Mutating an antibody Fv against an HPr family phosphocarrier protein

The target is an HPr family phosphocarrier protein from Eubacteriales.

Target sequence: MIEIQVKINSTEEALRIVKEADKLDNDVDFMNGRVMVDAKSVIGVLSSDFSKPCKIVLLAERSDPGVETFIQTIQDNILKMEDTKR

Starting Fv, numbered sequentially along each chain: VH: EVQLVESGGGLVQPGGSLRLSCAASGFNLSYHGMHWVRQAPGKGLEWVAATRPYRDDTTYADSVKGRFTISADTSKNTAYLQMNSLRAEDTAVYYCARGRGKRSGPPSYWGQGTLVTVSS VL: DIQMTQSPSSLSASVGDRVTITCRASQSINNNLAWYQQKPGKAPKLLIYSASSLRSGVPSRFSGSRSGTDFTLTISSLQPEDFATYYCQQSYSGYTFGQGTKVEIK

In silico complex, binder last:
């Protein structure tokens, strides 16, 4: 399981994250403060308050198909990342 | 690489039981929805059951509710389909598949299938 | 129950033809529709998810579209390897497959 703290500065950045998350076969959650929504849901993510802490919870291993590409694509938005084996 | 290998198919009499296994490799089963989908000889695809091990939920097609049980053993990276009270109409190739994203999503990676024949 | 009505049940086409297969849902399913290709003796292969999203590694001649509860798979220029059976599948409530469309060489 990979947890990624992110800073989102615009609607365009949020839409890119949603689009890239949707390419993964894995389940991806978006946490905004204490609220959890589907990171693949445009409406769910865009309804969020980006001034609050944002975290992506990627239900995956680092080696899963597409995961490294996802991380690289959003790397400019990453504040911190933790990889927890389950 | 992602691989799914079904096993446990065979010939069984009506009213009998059979347990199918789906051994997964190349990914962590606990993070994915898993499906069983069947195909009777010369017929189309029929979804049977799904589970999300990390969310501990299961769903079933009406045709198998009460008779079939889907489960997963995450320590063995293996999904199972326990089939009880088998009927002739359960004769099919049974595929396991890994779902996409939320709520198991549509099946995206498939095994080779295992044949179950229910016949007197 | 959400029923998926797929048409035609079979078609004959030549290499290079434009092929269109339709699938109708009995109720709104939003974009929760997938398209599969299956060759004899093989497991199905996911082509399109979310109605119009092309899975990685699938040739760009495949496309999907939605108009209300009507969904379309299009093959813009049929290739020899595209002769197969195609299924739609909804994932809005449960998981229901269409009956399949067999694409045969003319």
């Amino acid at each position: 399981m990979i947890e990624i703290q992110v800073k989102i500065n615009s609607t365009e950045e949020a839409l890119r994250i949603v689009k890239e998350a949707d390419k993964l076969d894995n389940d991806v959650d978006f946490m905004n403060g204490r609220v959890m929504v589907d990171a693949k849901s445009v409406i769910g993510v865009l309804s969020s308050d980006f001034s609050k802490p944002c975290k992506i919870v990627l239900l995956a291993e680092r080696s899963d198909p597409g995961v490294e590409t996802f991380i690289q694509t959003i790397q400019d938005n990453i504040l911190k990342m933790e990889d927890t084996k389950r | 690489e992602v691989q799914l290998v079904e096993s446990g198919g065979g010939l069984v009499q009506p009213g009998g039981s059979l347990r199918l296994s789906c051994a997964a490799s190349g990914f962590n089963l606990s993070y994915h929805g898993m499906h069983w989908v069947r195909q009777a000889p010369g017929k189309g695809l029929e979804w049977v059951a799904a589970t999300r091990p990390y969310r501990d939920d299961t769903t079933y097609a009406d045709s198998v509710k009460g008779r079939f049980t889907i489960s997963a053993d995450t320590s063995k990276n293996t999904a199972y389909l326990q089939m009880n009270s088998l009927r002739a109409e359960d004769t099919a190739v049974y595929y396991c598949a890994r779902g996409r994203g939320k709520r198991s999503g549509p099946p995206s990676y498939w095994g080779q299938g295992t044949l179950v024949t229910v016949s007197s | 129950d959400i029923q998926m009505t797929q048409s035609p049940s079979s078609l004959s086409a030549s290499v290079g033809d434009r092929v269109t297969i339709t699938c109708r849902a009995s109720q709104s399913i939003n974009n929760n529709l997938a398209w599969y290709q299956q060759k004899p003796g093989k497991a199905p292969k996911l082509l399109i998810y979310s109605a119009s999203s092309l899975r990685s590694g699938v040739p760009s001649r495949f496309s999907g579209s939605r108009s209300g509860t009507d969904f379309t798979l299009t093959i813009s220029s049929l290739q020899p390897e595209d002769f197969a059976t195609y299924y739609c599948q909804q994932s809005y409530s449960g998981y229901t497959f269409g009956q399949g469309t067999k694409v045969e060489i003319k």

All structures and outcomes described here come from model predictions, and none has been measured in an experiment.

The first trial makes the mutation D57S in CDR-H2 of VH. The starting Fv cannot be placed on the target with confidence, so Asp57 has no contacts to speak of. Predicted affinity increases, and this design becomes the baseline, the running best against which the next trial is compared. Ser57 makes no lasting contact with the target. Removing a negative charge may ease the approach to an acidic surface, but no direct interaction explains the gain.

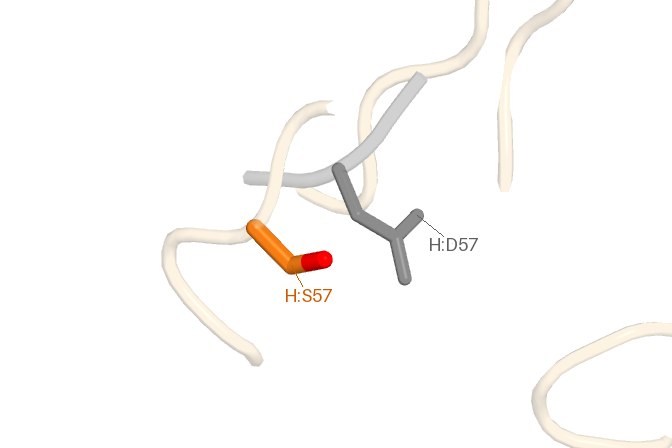
VH D57S, with no target residue near enough to draw; in the close-ups, old side chains are gray, new ones orange and target residues blue. These views use one predicted model apiece and draw its polar contacts as dashes; the description keeps to bonds found in a majority of the models.

Trial 2 introduces K102Q in CDR-H3, where VH Lys102 only grazes the target's Asp27. The mutation is predicted to boost binding and is carried forward. Gln102 hydrogen bonds to Asp27 through its backbone, while neighboring VH Arg103 now packs against the target's Asp38 and forms a salt bridge with it. Since the new bond does not use the glutamine side chain, the likely benefit is a better-seated loop. A lysine near an aspartate is not automatically the best choice.

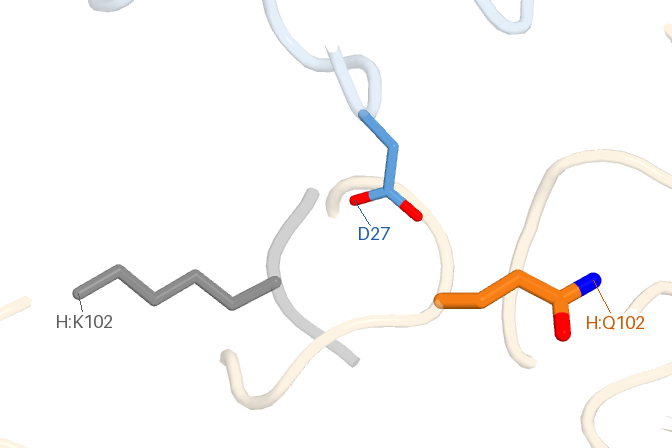
VH K102Q beside target Asp27, with the previous binder superimposed on the new pose.

Trial 3 returns to CDR-H2 with D56G. VH Asp56 has no consistent contact with the target. Computed binding goes down, so Asp56 stays. Gly56 makes no contact either, but the interface shifts. VH Arg55 gains salt bridges to the target's Asp27 and Asp29, and VH Arg100 gains one to Asp22. Meanwhile VH Arg103 loses its salt bridge to Asp27, VH Ser108 its hydrogen bond to Asp25, and VH Asn28 its packing on Glu61. Glycine may loosen the loop enough to alter the pose, and the new salt bridges evidently do not compensate.

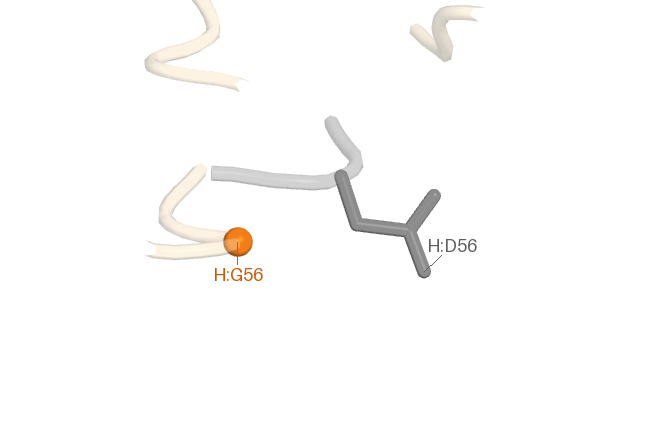
VH D56G, with no target residue close enough to show.

Trial 4 pairs two VH mutations, Y54L in CDR-H2 and P106S in CDR-H3. Tyr54 rests against the target's Leu59, while Pro106 has no stable contact. The pair is computed to be favorable, and both join the baseline. Leu54 still packs on Leu59 and also reaches the target's Arg86. Ser106 stays out of contact, and VH Arg103 stops packing on Asp38. Leucine may fit this spot more neatly, or removing proline may let CDR-H3 relax; the trial cannot separate the two.

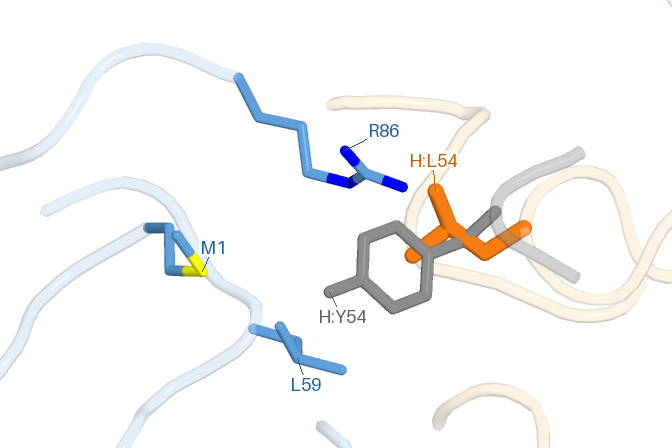
VH Y54L with target Met1, Leu59 and Arg86.

Trial 5 changes the adjacent proline with VH P107V. Pro107 does not engage the target. Predicted binding is improved, and the mutation is kept. Val107 does not engage it either, and VH Arg98 loses a salt bridge to the target's Asp25, so the contacts do not account for the result. Replacing proline frees the backbone and restores an amide hydrogen, which might help CDR-H3 take a suitable shape.

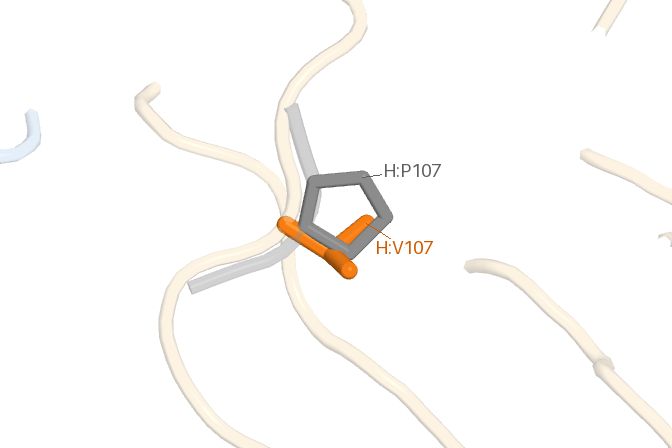
VH P107V, which has no target residue within drawing range.

Trial 6 moves to VL with S93R in CDR-L3, where Ser93 has no regular target partner. Predicted binding is essentially unchanged, and the baseline keeps serine. Arg93 finds no partner, and VL Tyr49 loses its packing on the target's Asp22. An added positive charge seems to offer little when it pairs with nothing.

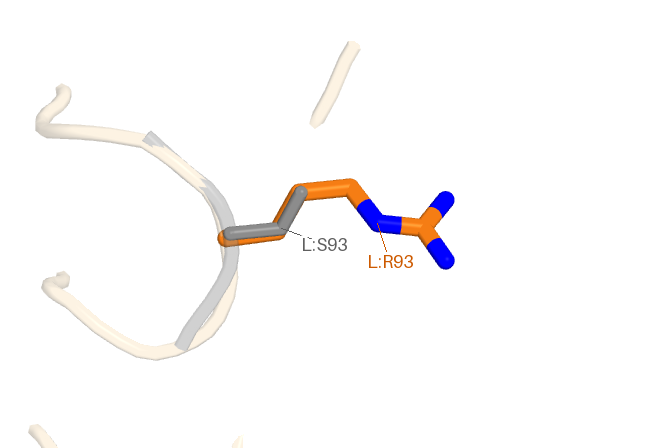
VL S93R, with no target residue nearby to draw.

Trial 7 tests R100I in CDR-H3. VH Arg100 packs on the target's Asp25, forms a salt bridge with it, and hydrogen bonds to the backbone of Asp22 and Leu24. It also lies near the like charge of the target's Lys40. Predicted affinity decreases, and Arg100 is retained. Ile100 keeps only the packing on Asp25. VH Arg98 trades its hydrogen bond to the Asp25 backbone for a salt bridge, and VL Tyr49 loses both its packing on Asp22 and its bond to that residue's backbone. Isoleucine cannot donate side-chain hydrogen bonds, and their loss probably outweighs any relief from repulsion by Lys40.

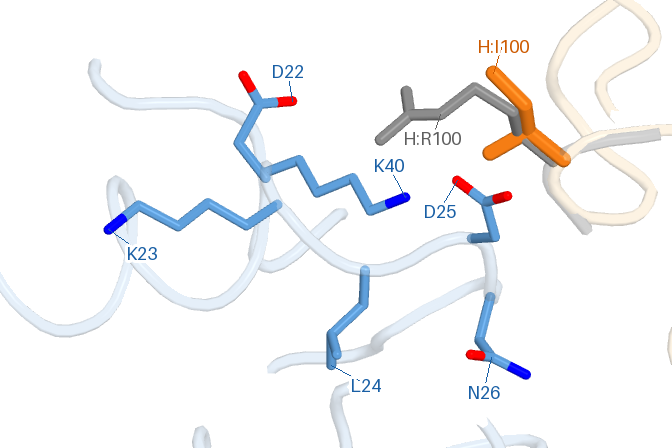
VH R100I among target Asp22, Lys23, Leu24, Asp25, Asn26 and Lys40.

Trial 8 combines VH N28Y and S30G in CDR-H1 with VH R55Y in CDR-H2. Asn28 brushes the target's Glu61 and Arg86, whereas Ser30 and Arg55 have no steady contacts. Computed binding stays about level, and none of the three is adopted. Tyr28 packs on Arg86, Gly30 and Tyr55 make no contacts, and VL Tyr49 loses packing and a hydrogen bond with the target's Asp22. Gains and losses may cancel, or each mutation may simply matter little.

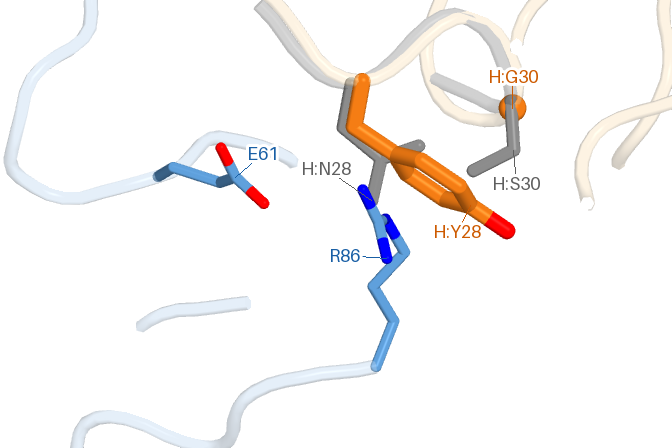
VH N28Y and S30G with target Glu61 and Arg86.

Trial 9 makes Y31L in CDR-H1. VH Tyr31 packs against the target's Met1, Leu59 and Ala60 and hydrogen bonds to the Met1 backbone. This mutation is predicted to diminish binding and is dropped. Leu31 packs on Leu59, Ala60 and Arg86 but no longer holds Met1. Nearby, VH Asn28 bonds to the Arg86 backbone, VH Leu54 packs on Leu59, and VH Arg52 forms a salt bridge with Asp27. However, VH Gln102 and Arg103 lose their backbone bonds to Asp27, and VH Val2 leaves Pro65. Leucine supplies a nonpolar surface, but it probably lacks the reach and the hydroxyl this site favors.

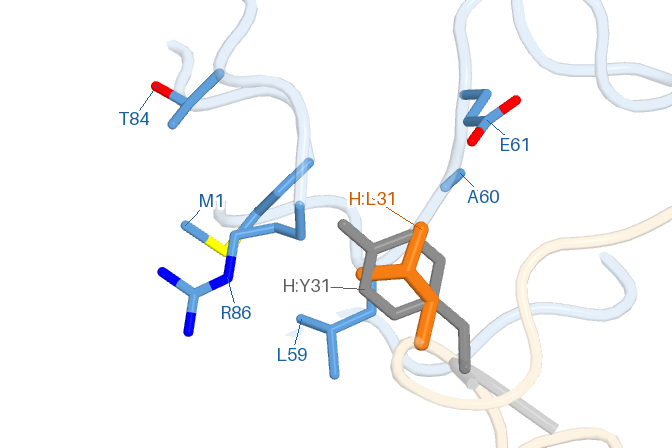
VH Y31L with target Met1, Leu59, Ala60, Glu61, Thr84 and Arg86.

Trial 10 places Y109R at the end of CDR-H3, where VH Tyr109 lightly touches the target's Asp25 and Pro65. Predicted affinity hardly moves, so the baseline stands. Arg109 only skims Pro65. VH Arg98 again swaps its bond to the Asp25 backbone for a salt bridge. VH Arg103 gains packing on Asp38 but loses its bond to the Val28 backbone, and VH His32 comes away from Asn26. This peripheral position appears to tolerate either side chain.

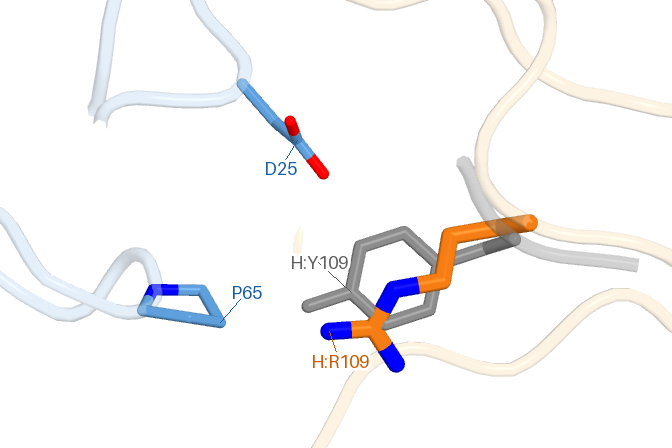
VH Y109R near target Asp25 and Pro65.

Trial 11 revisits VH Tyr31, with its packing on the target's Met1, Leu59 and Ala60 and its bond to the Met1 backbone, using Y31S. Computed binding goes down sharply, and tyrosine remains. Ser31 makes only glancing contact with Leu59. Serine has a hydroxyl but is too short to stand in for tyrosine. Taken with the milder loss for leucine, this suggests that nonpolar bulk matters greatly here and that the full ring with its hydroxyl serves best.

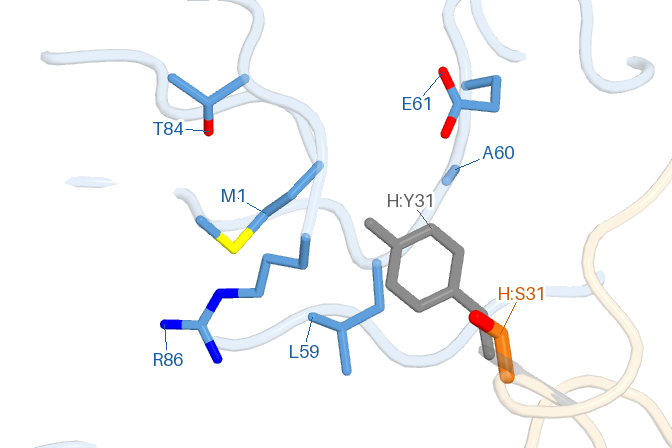
VH Y31S with target Met1, Leu59, Ala60, Glu61, Thr84 and Arg86.

Trial 12 combines VH N28Y and G33A in CDR-H1 with VH R52F in CDR-H2. Asn28 sits at the fringe of the target's Glu61 and Arg86, and neither Gly33 nor Arg52 has a persistent contact. Predicted affinity increases, and all three enter the baseline. Tyr28 packs on both Glu61 and Arg86, plausibly because a broad ring can lie against their long side chains. Ala33 and Phe52 make no steady contact, though they might stabilize the loops. N28Y was also part of the neutral trial 8 and has not been tested alone, so the credit belongs to the combination.

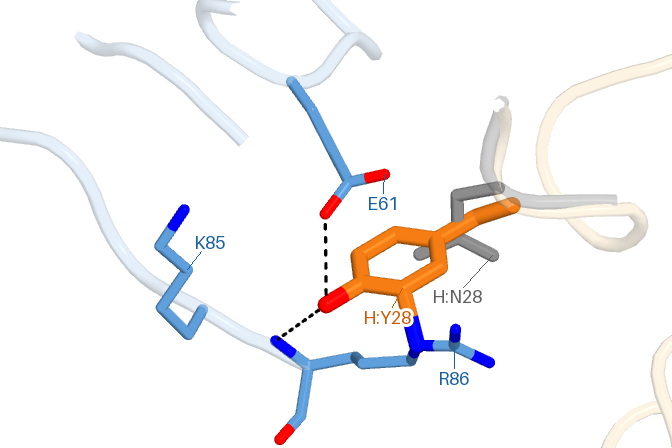
VH N28Y with target Glu61, Lys85 and Arg86.

Trial 13 tries Y49K in the VL framework. Tyr49 packs on the target's Asp22 and hydrogen bonds to both its side chain and its backbone. The mutation is computed to be unfavorable and is not kept. Lys49 forms a salt bridge with Asp22 but gives up the packing and the backbone bond. A flexible charge pair seems to be worth less here than a ring that both covers the residue and bonds to it.

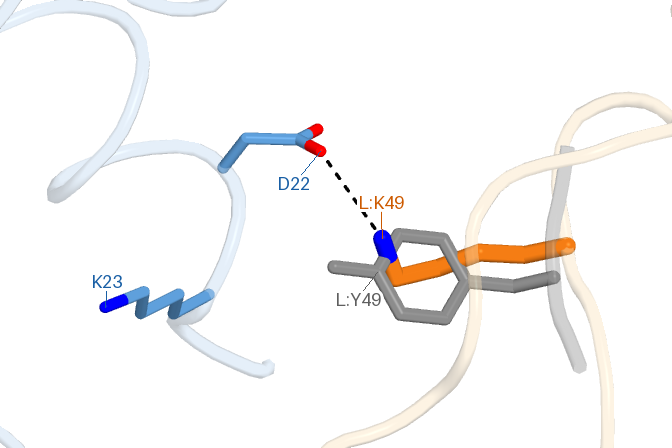
VL Y49K beside target Asp22 and Lys23.

Trial 14 brings together VH G101N and R103K in CDR-H3 with VL S53T in CDR-L2. Gly101 makes a backbone-to-backbone hydrogen bond with the target's Asp25. Arg103 packs on Asp27 and bonds to it through its own backbone, hydrogen bonds to the Val28 backbone, and forms salt bridges with Asp29 and Asp38. Ser53 just grazes Asp22. Predicted binding is greatly reduced, and the set is discarded. The variant has no reliable pose, so new contacts cannot be assigned. Asparagine may not suit the backbone shape that glycine allows, and lysine cannot spread hydrogen bonds as widely as arginine, but no single mutation can be blamed.

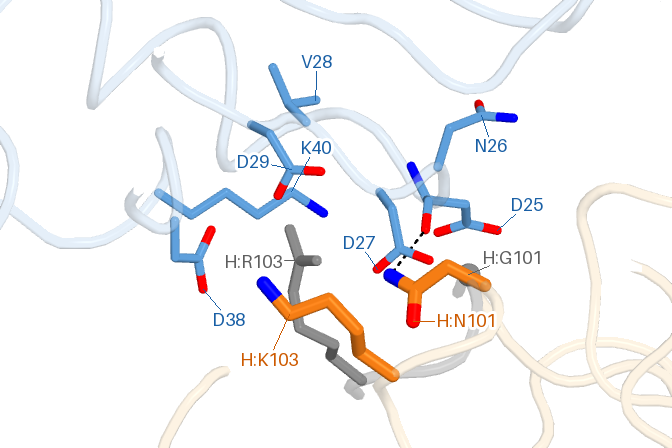
VH R103K and G101N with target Asp25, Asn26, Asp27, Val28, Asp29, Asp38 and Lys40.

Trial 15 combines VH G26N in CDR-H1, VH Q102S and VL Y49R. Gly26 lightly touches the target's Asp64, the Gln102 backbone bonds to Asp27, and Tyr49 packs on and hydrogen bonds to Asp22. Predicted affinity decreases steeply, and the baseline is left as it is. Again the complex cannot be modelled with confidence. Losing Tyr49 is a plausible contributor, given the result with lysine, but either VH mutation could also disturb its loop.

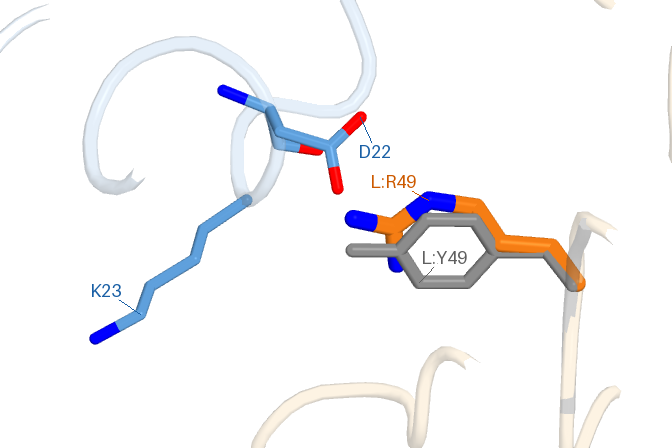
VL Y49R near target Asp22 and Lys23, with the variant overlaid on the earlier design's pose.

The best design is the one from trial 12, which carries VH N28Y, G33A, R52F, Y54L, D57S, K102Q, P106S and P107V with VL unchanged. Its predicted binding is far better than that of the starting Fv, and its interface is modelled with confidence.

Final sequences: VH: EVQLVESGGGLVQPGGSLRLSCAASGFYLSYHAMHWVRQAPGKGLEWVAATFPLRDSTTYADSVKGRFTISADTSKNTAYLQMNSLRAEDTAVYYCARGRGQRSGSVSYWGQGTLVTVSS VL: DIQMTQSPSSLSASVGDRVTITCRASQSINNNLAWYQQKPGKAPKLLIYSASSLRSGVPSRFSGSRSGTDFTLTISSLQPEDFATYYCQQSYSGYTFGQGTKVEIK

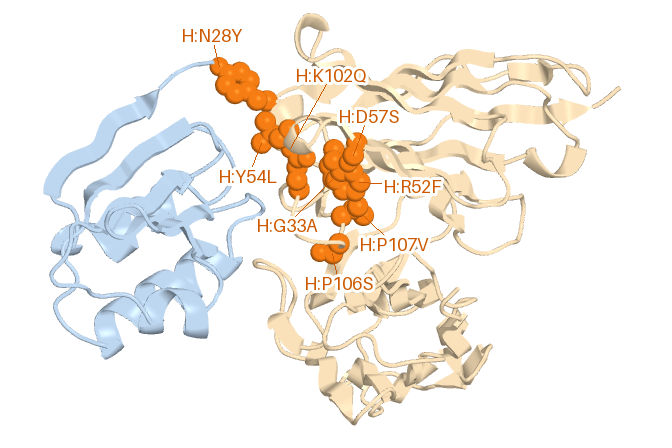
The whole final complex, with the target in pale blue, the binder in pale orange and the side chains that differ from the start as orange spheres.

The predictions favor a binder that meets the target's acidic stretch from Asp22 to Asp29, together with Asp38, using well-placed hydrogen bond donors. VH Arg100 serves Asp25 and the Asp22 and Leu24 backbones, while VH Arg103 spans Asp27, Val28, Asp29 and Asp38. Between them, Gly101 and Gln102 bond through the main chain, so loop shape probably matters as much as charge. VH Arg98 and Ser108 and VL Arg55 also surround Asp25, and VH His32 rests on Asn26.

On either side, the predictions favor tyrosines: VH Tyr31 against Met1, Leu59 and Ala60, and VL Tyr49 against Asp22. VH Tyr28 adds packing on Glu61 and Arg86, and VH Val2 on Pro65, though their separate worth is untested. Positions without target contact are also worth exploring, as serine at VH 57 and valine at VH 107 show.

The predictions argue against shrinking VH Tyr31, making VH Arg100 nonpolar, replacing VL Tyr49 with a positive residue, or putting glycine at VH 56, and they suggest caution with VH Gly101 and Arg103. Although this surface is acidic, added positive charge alone brings no predicted gain in these trials. The favored side chains are those that both pack and hydrogen bond.